Engineer: The most distinctive feature of this site is an exposed tyrosine beside a proline on a loop, with two methionines on a nearby helix and an arginine on another loop. The target is a response regulatory domain-containing protein from unclassified Bosea: MSSLVVLVVEDDAMIRMDVVSMIEDAGIEVVEASNADEAILLLESRPEITVVFTDIEMPGSMNGLKLAFAVRDRWPPVTIIIASGRIRPQPDEMPTDVTFLRKPYSEASVMEAVRRAA
The binder is a 72-residue minibinder, and this starting design is the first baseline: SMTRIERFEFFINNFRPILLKRLDEYAEAGEEVKRTGTKESKDRLQDVGLIIAQLLIGGENQKRFLKEDLAK

Analyst: Every structure and every effect on binding here comes from a structure prediction model scoring the interface; nothing is measured. In the starting model, binder helix 1 lies over target Met14 and Met17. Helix 2 runs from Arg86, past Pro104 and Tyr105, to Asp18 and Glu107.

Engineer: The first candidate combines M2Y, G58H, R64H and F65D. In the binder, Met2 packs on target Met17, Gly58 sits lightly by Asp18, Arg64 forms a salt bridge with Glu107, and Phe65 packs on Ser21. What happens to binding?

Analyst: It likely goes down, by a lot, so the baseline stays. Tyr2 still packs on Met17, and His58 gains packing on Ile15 and a hydrogen bond to Asp18. But His64 loses Glu107, and Asp65 now sits near target Asp25. Repulsion between those two acids is a plausible cause.

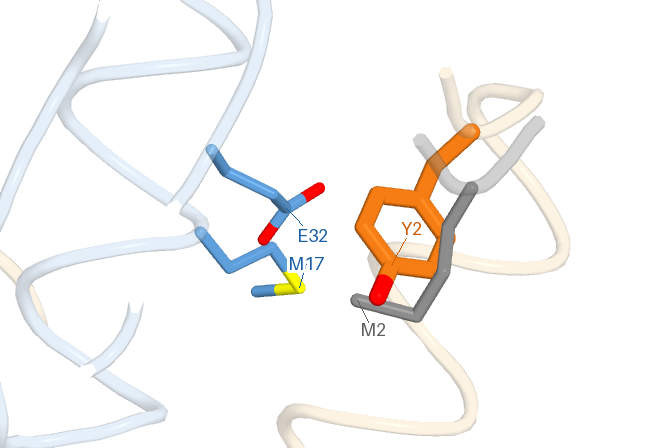
M2Y beside target Met17 and Glu32, with the old side chain in gray, the new one in orange and the target in blue. The close-ups each come from a single predicted structure, whose polar contacts are dashed; the discussion ignores those that don't recur across predictions.

Engineer: Next, R7K, A53K and Q62E. Arg7 packs on Met17 and Ser21 and pairs with Glu24, Ala53 rests on Pro104, and Gln62 packs on Met17. Is binding gained or reduced?

Analyst: Reduced, and sharply, according to the model. It finds no reliable placement for this variant, so there are no new contacts to read. One suspect is Lys53, which puts a long charged chain where a small alanine met a proline.

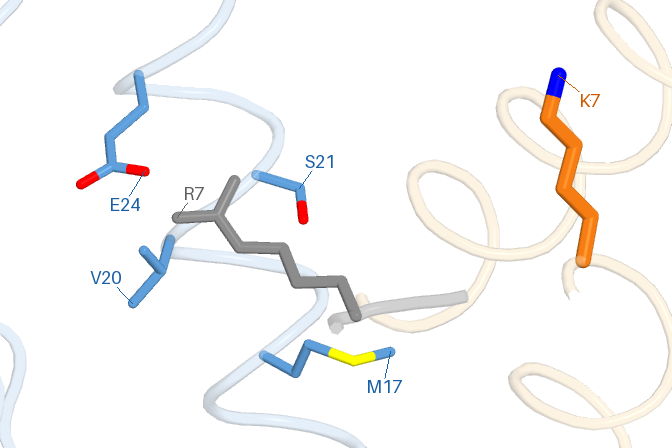
R7K, laid onto the earlier design's pose, near target Met17, Val20, Ser21 and Glu24.

Engineer: From the same baseline: S1M, Q46L and Q54F. Ser1 hydrogen-bonds to Glu24 and Gln46 packs on Arg86. Gln54 packs on Ile15, Pro104 and Tyr105, and its side chain hydrogen-bonds to the backbone of Tyr105. What does this do to the strength of the complex?

Analyst: It's predicted to weaken it greatly. Again the model can't place the variant dependably, so contacts don't explain the result. The bulk of Phe54 may be part of it, but the three mutations aren't separated.

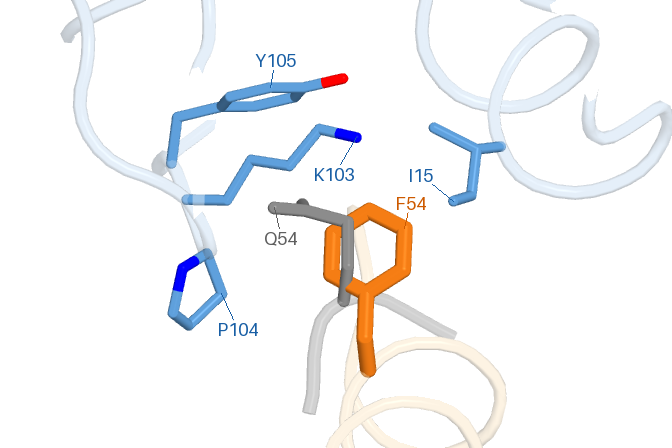
Q54F near target Ile15, Lys103, Pro104 and Tyr105.

Engineer: Now R7F, F10L, D47Q and L50Y. Arg7 has the contacts already described, and Phe10 packs on Ala13, Met14 and Met17. Asp47 pairs with Arg86 despite having Glu57 nearby, and Leu50 packs on Gly85 and Arg86. Would ordering it give me a better binder than I have now?

Analyst: No, a much worse binder is expected. The pose is too uncertain to assign contacts. Phe7 can't form Arg7's salt bridge with Glu24, which may contribute, though any of the four could matter.

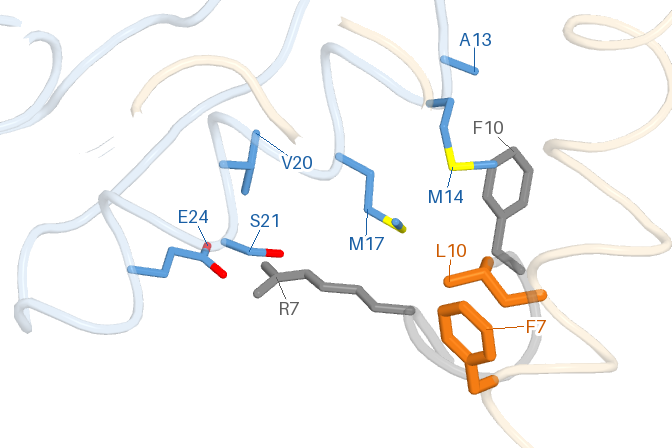
R7F and F10L, laid onto the earlier design's pose, near target Ala13, Met14, Met17, Val20, Ser21 and Glu24.

Engineer: The next candidate has R4K, F11I, N61L and R64K. Arg4 pairs with Asp25, Phe11 lightly touches Met14 and Met17, Asn61 packs on and hydrogen-bonds to Asp18, and Arg64 pairs with Glu107. What happens to binding?

Analyst: It probably drops a long way. Lys4 keeps the salt bridge with Asp25, and Ile11 packs on Met14. Leu61 and Lys64, however, have no lasting contact with the target. Leucine's side chain can't hydrogen-bond to Asp18, a likely part of the loss.

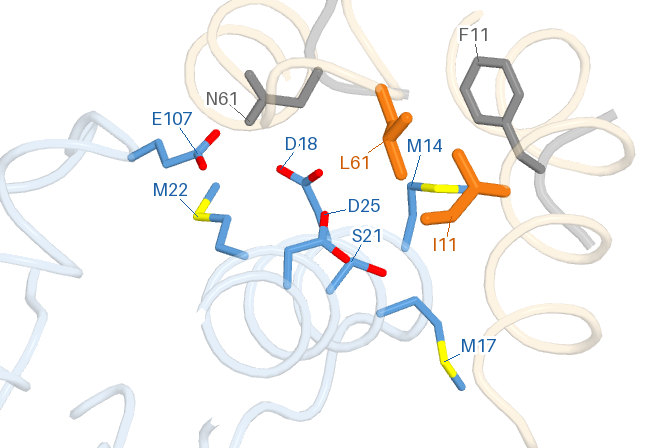
F11I and N61L near target Met14, Met17, Asp18, Ser21, Met22, Asp25 and Glu107.

Engineer: Then R4K again, with F10L, F11T and N14Y. Arg4, Phe10 and Phe11 touch what they did before, and Asn14 only grazes Met14. Is binding gained or reduced?

Analyst: Reduced, heavily, in the prediction. No trustworthy pose emerges. Leu10 and Thr11 both remove aromatic surface facing the methionines, which could hurt, but Tyr14 can't be ruled out as the cause.

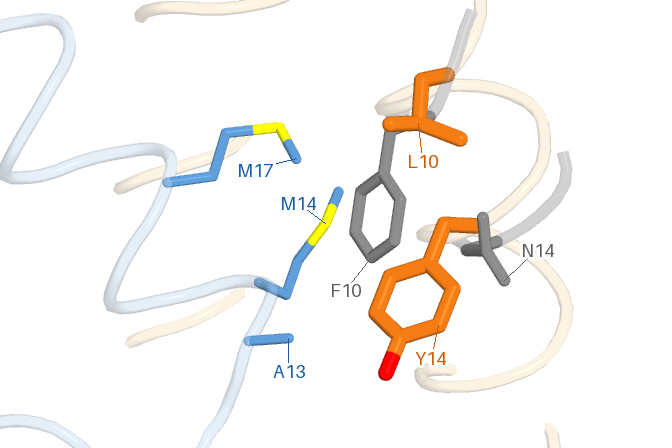
F10L and N14Y near target Ala13, Met14 and Met17.

Engineer: Next, F15Y, I18V and G58A. Phe15 and Ile18 both pack on Met14, and Gly58 barely meets Asp18. What does this do to the strength of the complex?

Analyst: It's predicted to strengthen it, so all three mutations carry into the new baseline. Tyr15 and Val18 still pack on Met14, and Ala58 now packs on Asp18. Phe11 and Asn14 also pack on Met14, and Gln62 hydrogen-bonds to Ser21, while Ser1 and Met2 lose their contacts. Alanine's small added surface may help, but the gain belongs to the set.

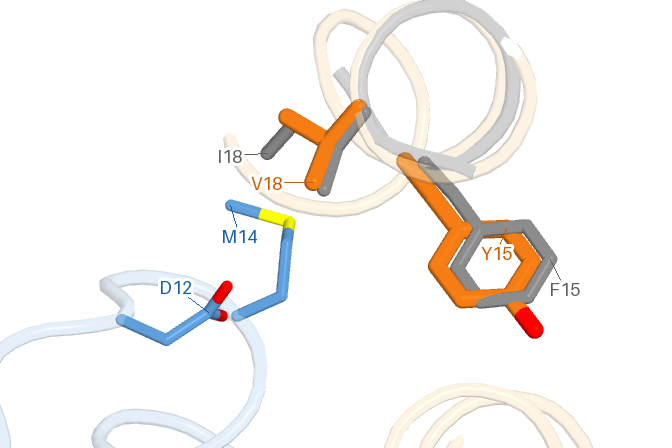
I18V and F15Y near target Asp12 and Met14.

Engineer: On that baseline, take Q54Y, I57V and A58R. Gln54 holds Ile15, Pro104 and Tyr105 as before, Ile57 lightly touches Asp18, Pro104 and Tyr105, and Ala58 packs on Asp18. Would ordering it give me a better binder?

Analyst: No, a far worse one, by the prediction. The model doesn't settle on a pose. Arg58 could in principle attract Asp18, so its size is a likelier problem than its charge, though Tyr54 is also bulky.

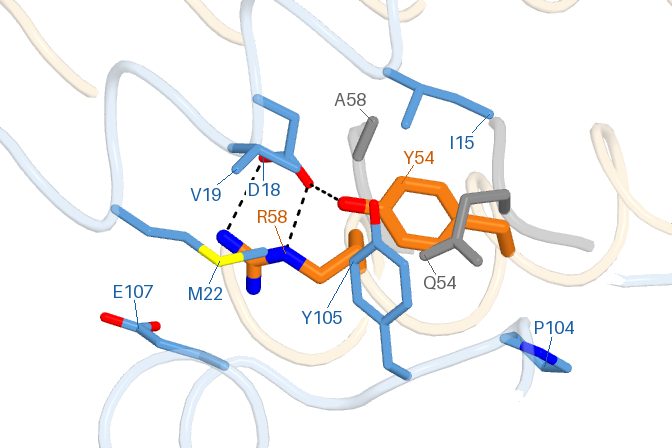
Q54Y and A58R near target Ile15, Asp18, Val19, Met22, Pro104, Tyr105 and Glu107.

Engineer: Now V18I, D43E and Q54L. Val18 packs on Met14, Asp43 packs on and pairs with Arg86, and Gln54 is unchanged from before. What happens to binding?

Analyst: It likely stays put, and the baseline is kept. Ile18 and Glu43 preserve their predecessors' contacts. Leu54 loses the hydrogen bond to Tyr105's backbone but packs on Ile15, Lys103, Pro104 and Tyr105. That added nonpolar packing may offset the lost bond.

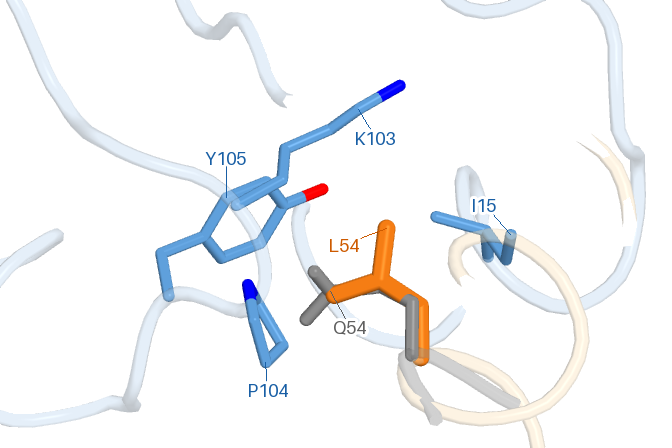
Q54L near target Ile15, Lys103, Pro104 and Tyr105.

Engineer: Next, N14D, R22H and D47Y. Asn14 packs on Met14, Arg22 pairs with Asp12, and Asp47 packs on and pairs with Arg86, near Glu57. Is binding gained or reduced?

Analyst: Reduced, by a wide margin, in the model's estimate. Asp14 and His22 keep only faint contact with Met14 and Asp12, and Tyr47 packs on Glu57. Asp43 also loses Arg86, leaving that arginine without either acidic partner, a reasonable explanation for some of the drop.

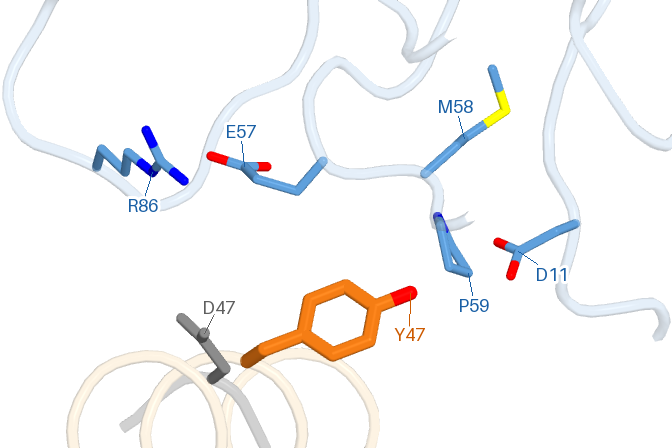
D47Y near target Asp11, Glu57, Met58, Pro59 and Arg86.

Engineer: The following candidate is D43N, I51Y and E68K. Asp43 pairs with Arg86, Ile51 barely reaches Ile15, and Glu68 sits near the like-charged Asp25. What does it do to the strength of the complex?

Analyst: Nothing notable is predicted, so the baseline stands. Asn43 still packs on Arg86 without the salt bridge. Tyr51 packs on Asp12 and Ile15 and hydrogen-bonds to Asp12, while Lys68 pairs with Asp25. Arg22 loses Asp12, so the new polar contacts may simply balance the lost ones.

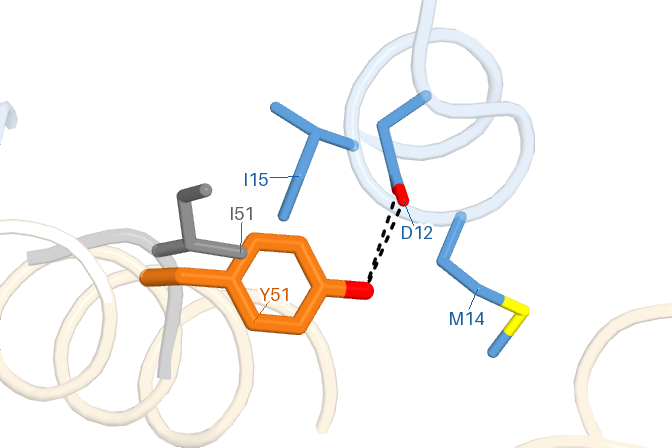
I51Y near target Asp12, Met14 and Ile15.

Engineer: Now D43E, A58F and F65L. Asp43 pairs with Arg86, Ala58 packs on Asp18, and Phe65 packs on Ser21 and Met22. Would ordering it give me a better binder?

Analyst: No, a much worse binder is predicted. Glu43 keeps Arg86, and Phe58 packs on Ile15, Asp18, Val19, Met22 and Tyr105, but Leu65 has no steady contact. More contact at position 58 clearly isn't enough. Phenylalanine may be too bulky there, though F65L is a suspect too.

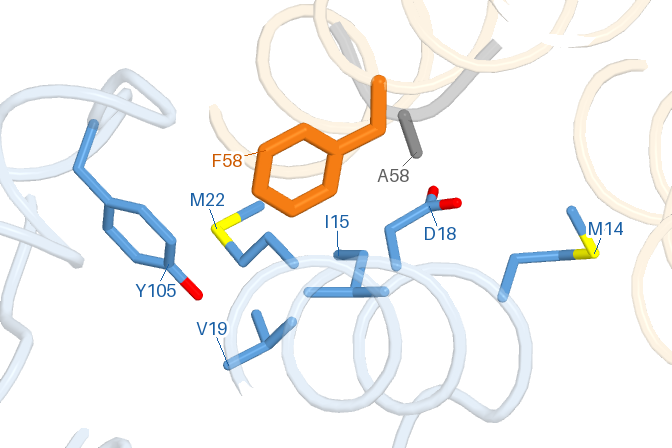
A58F near target Met14, Ile15, Asp18, Val19, Met22 and Tyr105.

Engineer: Next, R7Y, Q54R, L55Y and R64K. Arg7 packs on Met17 and pairs with Glu24, Gln54 has its usual contacts, Leu55 packs on Met14 and Ile15, and Arg64 pairs with Glu107. What happens to binding?

Analyst: It likely falls steeply. Arg54 pairs with Asp18 and Tyr55 hydrogen-bonds to Asp12, both still packing on Ile15. Tyr7 packs on Met17 and Ser21 but can't pair with Glu24, and Lys64 barely meets Glu107. Losing those two charge pairs may outweigh the gains.

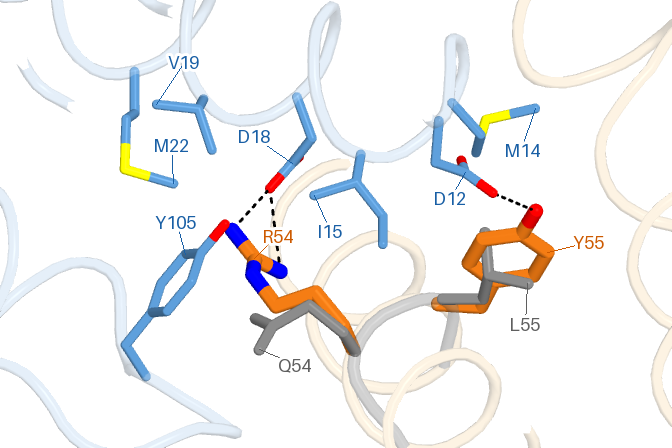
Q54R and L55Y near target Asp12, Met14, Ile15, Asp18, Val19, Met22 and Tyr105.

Engineer: Then Y15F, V18H, D43E and Q54F. Tyr15 and Val18 pack on Met14, Asp43 pairs with Arg86, and Gln54 still holds Pro104 and Tyr105. Is binding gained or reduced?

Analyst: Reduced, and strongly, as modelled. Phe15 only brushes Met14, His18 packs on Met14 and Asp12 and hydrogen-bonds to Asp12, and Glu43 keeps Arg86. Phe54 packs on Ile15, Lys103, Pro104 and Tyr105, yet Ala53 loses Pro104 and Leu55 loses Ile15. The ring's bulk may be crowding its neighbors.

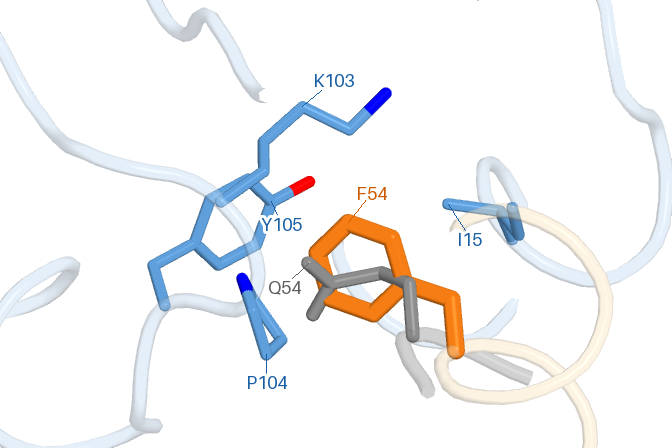
Q54F near target Ile15, Lys103, Pro104 and Tyr105.

Engineer: Now R4K, F8Y, P17A and Q46M. Arg4 pairs with Asp25, Phe8 and Pro17 touch nothing on the target, and Gln46 packs on Arg86. What does this do to the strength of the complex?

Analyst: It's expected to strengthen it, so these four join F15Y, I18V and G58A in the baseline. Lys4 loses steady contact, Tyr8 and Ala17 remain off the target, and Met46 packs on Arg86. Gln62 gains a hydrogen bond to Asp18. These contacts don't account for the improvement, and no single mutation can claim it.

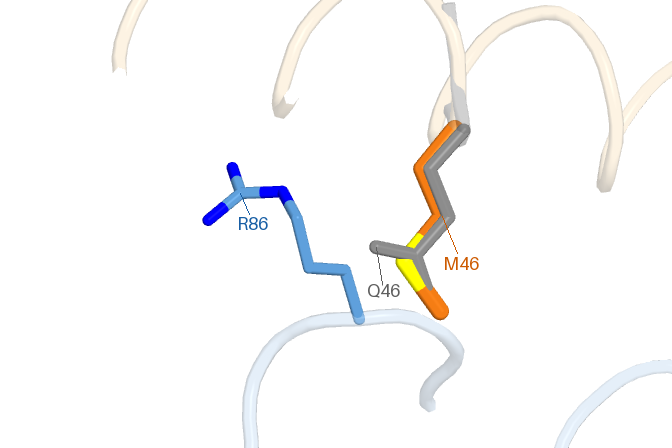
Q46M near target Arg86.

Engineer: On this baseline: V18K, R22Q, L55T and A58P. Val18 packs on Met14, Arg22 barely touches Asp12, Leu55 packs on Met14 and Ile15, and Ala58 packs on Asp18. Would ordering it give me a better binder?

Analyst: No, the prediction points to a far worse binder. There's no dependable pose to inspect. Lys18 and Thr55 both make a nonpolar patch more polar, which may hurt, and Pro58 could strain helix 2.

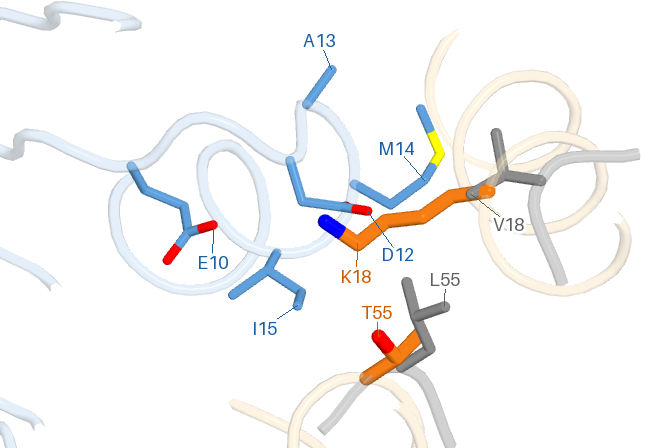
V18K and L55T, laid onto the earlier design's pose, near target Glu10, Asp12, Ala13, Met14 and Ile15.

Engineer: Next, E9K, R16P and K21S, all in helix 1 and all without steady target contact. What happens to binding?

Analyst: It likely stays where it is, so the baseline doesn't change. The new residues don't touch the target either, which fits the flat result. The only listed loss is Gln62's hydrogen bond to Asp18.

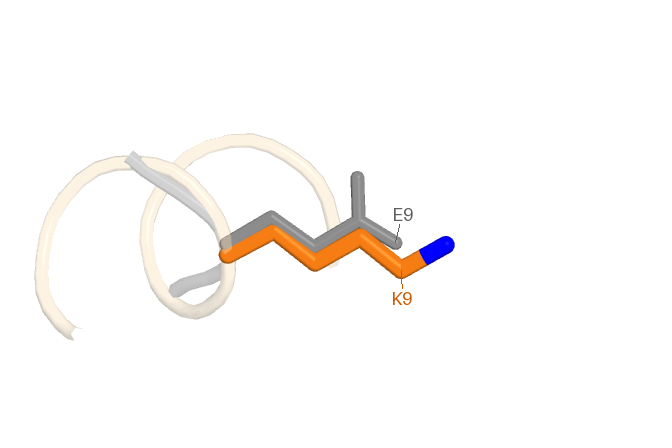
E9K, with no target residue close enough to be drawn.

Engineer: Now F10Y, D43E and Q54Y. Phe10 packs on Met14 and Met17, Asp43 pairs with Arg86, and Gln54 keeps its contacts with Ile15, Pro104 and Tyr105. Is binding gained or reduced?

Analyst: Reduced, with a large predicted drop. Tyr10 still packs on both methionines and adds Ala13, and Glu43 holds Arg86. Tyr54 packs on Ile15, Lys103, Pro104 and Tyr105 and hydrogen-bonds to Tyr105, but Ala53 loses Pro104. Bulk at position 54 is again a possible cause, not separated from F10Y.

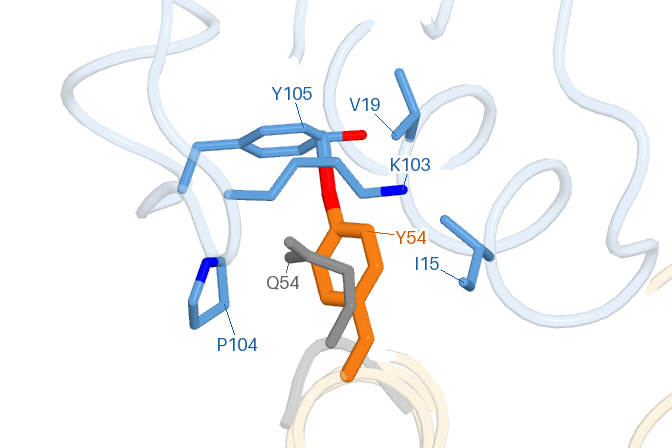
Q54Y near target Ile15, Val19, Lys103, Pro104 and Tyr105.

Engineer: Then F11Y, D47A, Q62M and F65H. Phe11 packs on Met14, and Asp47 pairs with Arg86. Gln62 hydrogen-bonds to Asp18 and Ser21, and Phe65 packs on Ser21, Met22 and Glu107. What does this do to the strength of the complex?

Analyst: No notable change is predicted, and the baseline remains. Tyr11, Met62 and His65 make only light contacts, and Ala47 makes none. Arg7 now packs on Ser21 and pairs with Asp25, and Ser1 hydrogen-bonds to Glu24. Those new polar contacts may compensate.

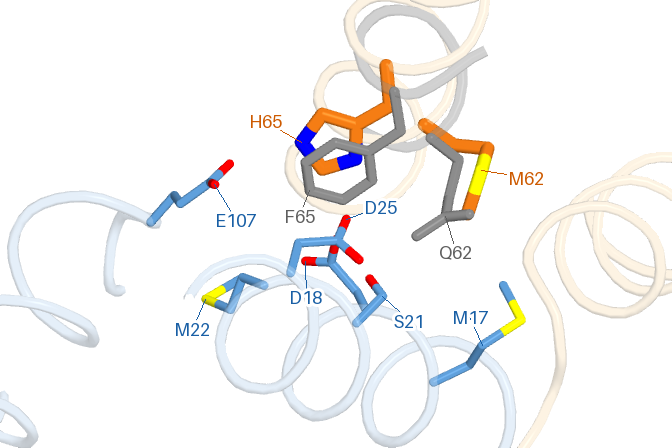
F65H and Q62M near target Met17, Asp18, Ser21, Met22, Asp25 and Glu107.

Engineer: So which design finishes as the overall best?

Analyst: The baseline carrying R4K, F8Y, F15Y, P17A, I18V, Q46M and G58A, which is predicted to bind better than the start: SMTKIERYEFFINNYRAVLLKRLDEYAEAGEEVKRTGTKESKDRLMDVGLIIAQLLIAGENQKRFLKEDLAK

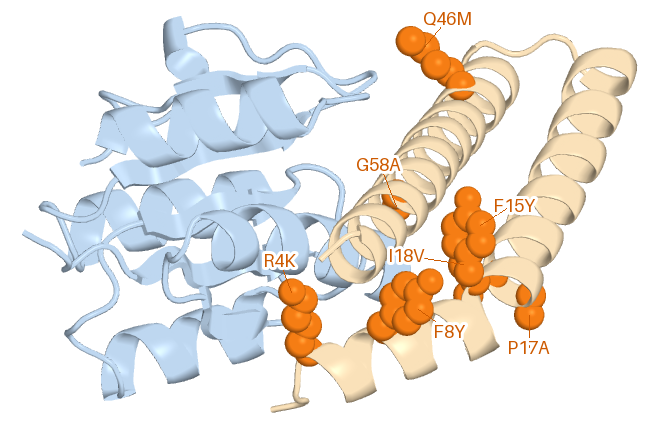
The whole final complex, with the target in pale blue, the binder in pale orange and the side chains that differ from the start as orange spheres.

Engineer: What does this target want from a binder?

Analyst: The predictions favor a nonpolar helix 1 face over Met14 and Met17. Keep Phe10, since leucine and tyrosine appear only in losing sets. Valine or isoleucine suits position 18, while histidine and lysine come with losses. Leu55 extends this patch, and its tyrosine and threonine versions also fare badly.

Near Arg86, keep acidic side chains at positions 43 and 47. Glutamate can replace Asp43, and the model tolerates losing either acid in some sets, so neither is strictly essential. Methionine is acceptable at position 46.

By Pro104 and Tyr105, choose glutamine or leucine at position 54. Phenylalanine, tyrosine and arginine occur only in sharply worse sets. Keep position 58 small: alanine is favored, while histidine, arginine, phenylalanine and proline all accompany large losses.

Keep Arg7 and Arg64 facing the acidic residues Glu24 and Glu107; every set replacing either does much worse, even with lysine. Asn61 suits Asp18. At position 65, avoid aspartate and leucine; phenylalanine is the safe choice, and histidine is tolerated once. Most of these mutations were tested together, so treat each rule as a strong hint, not an isolated effect.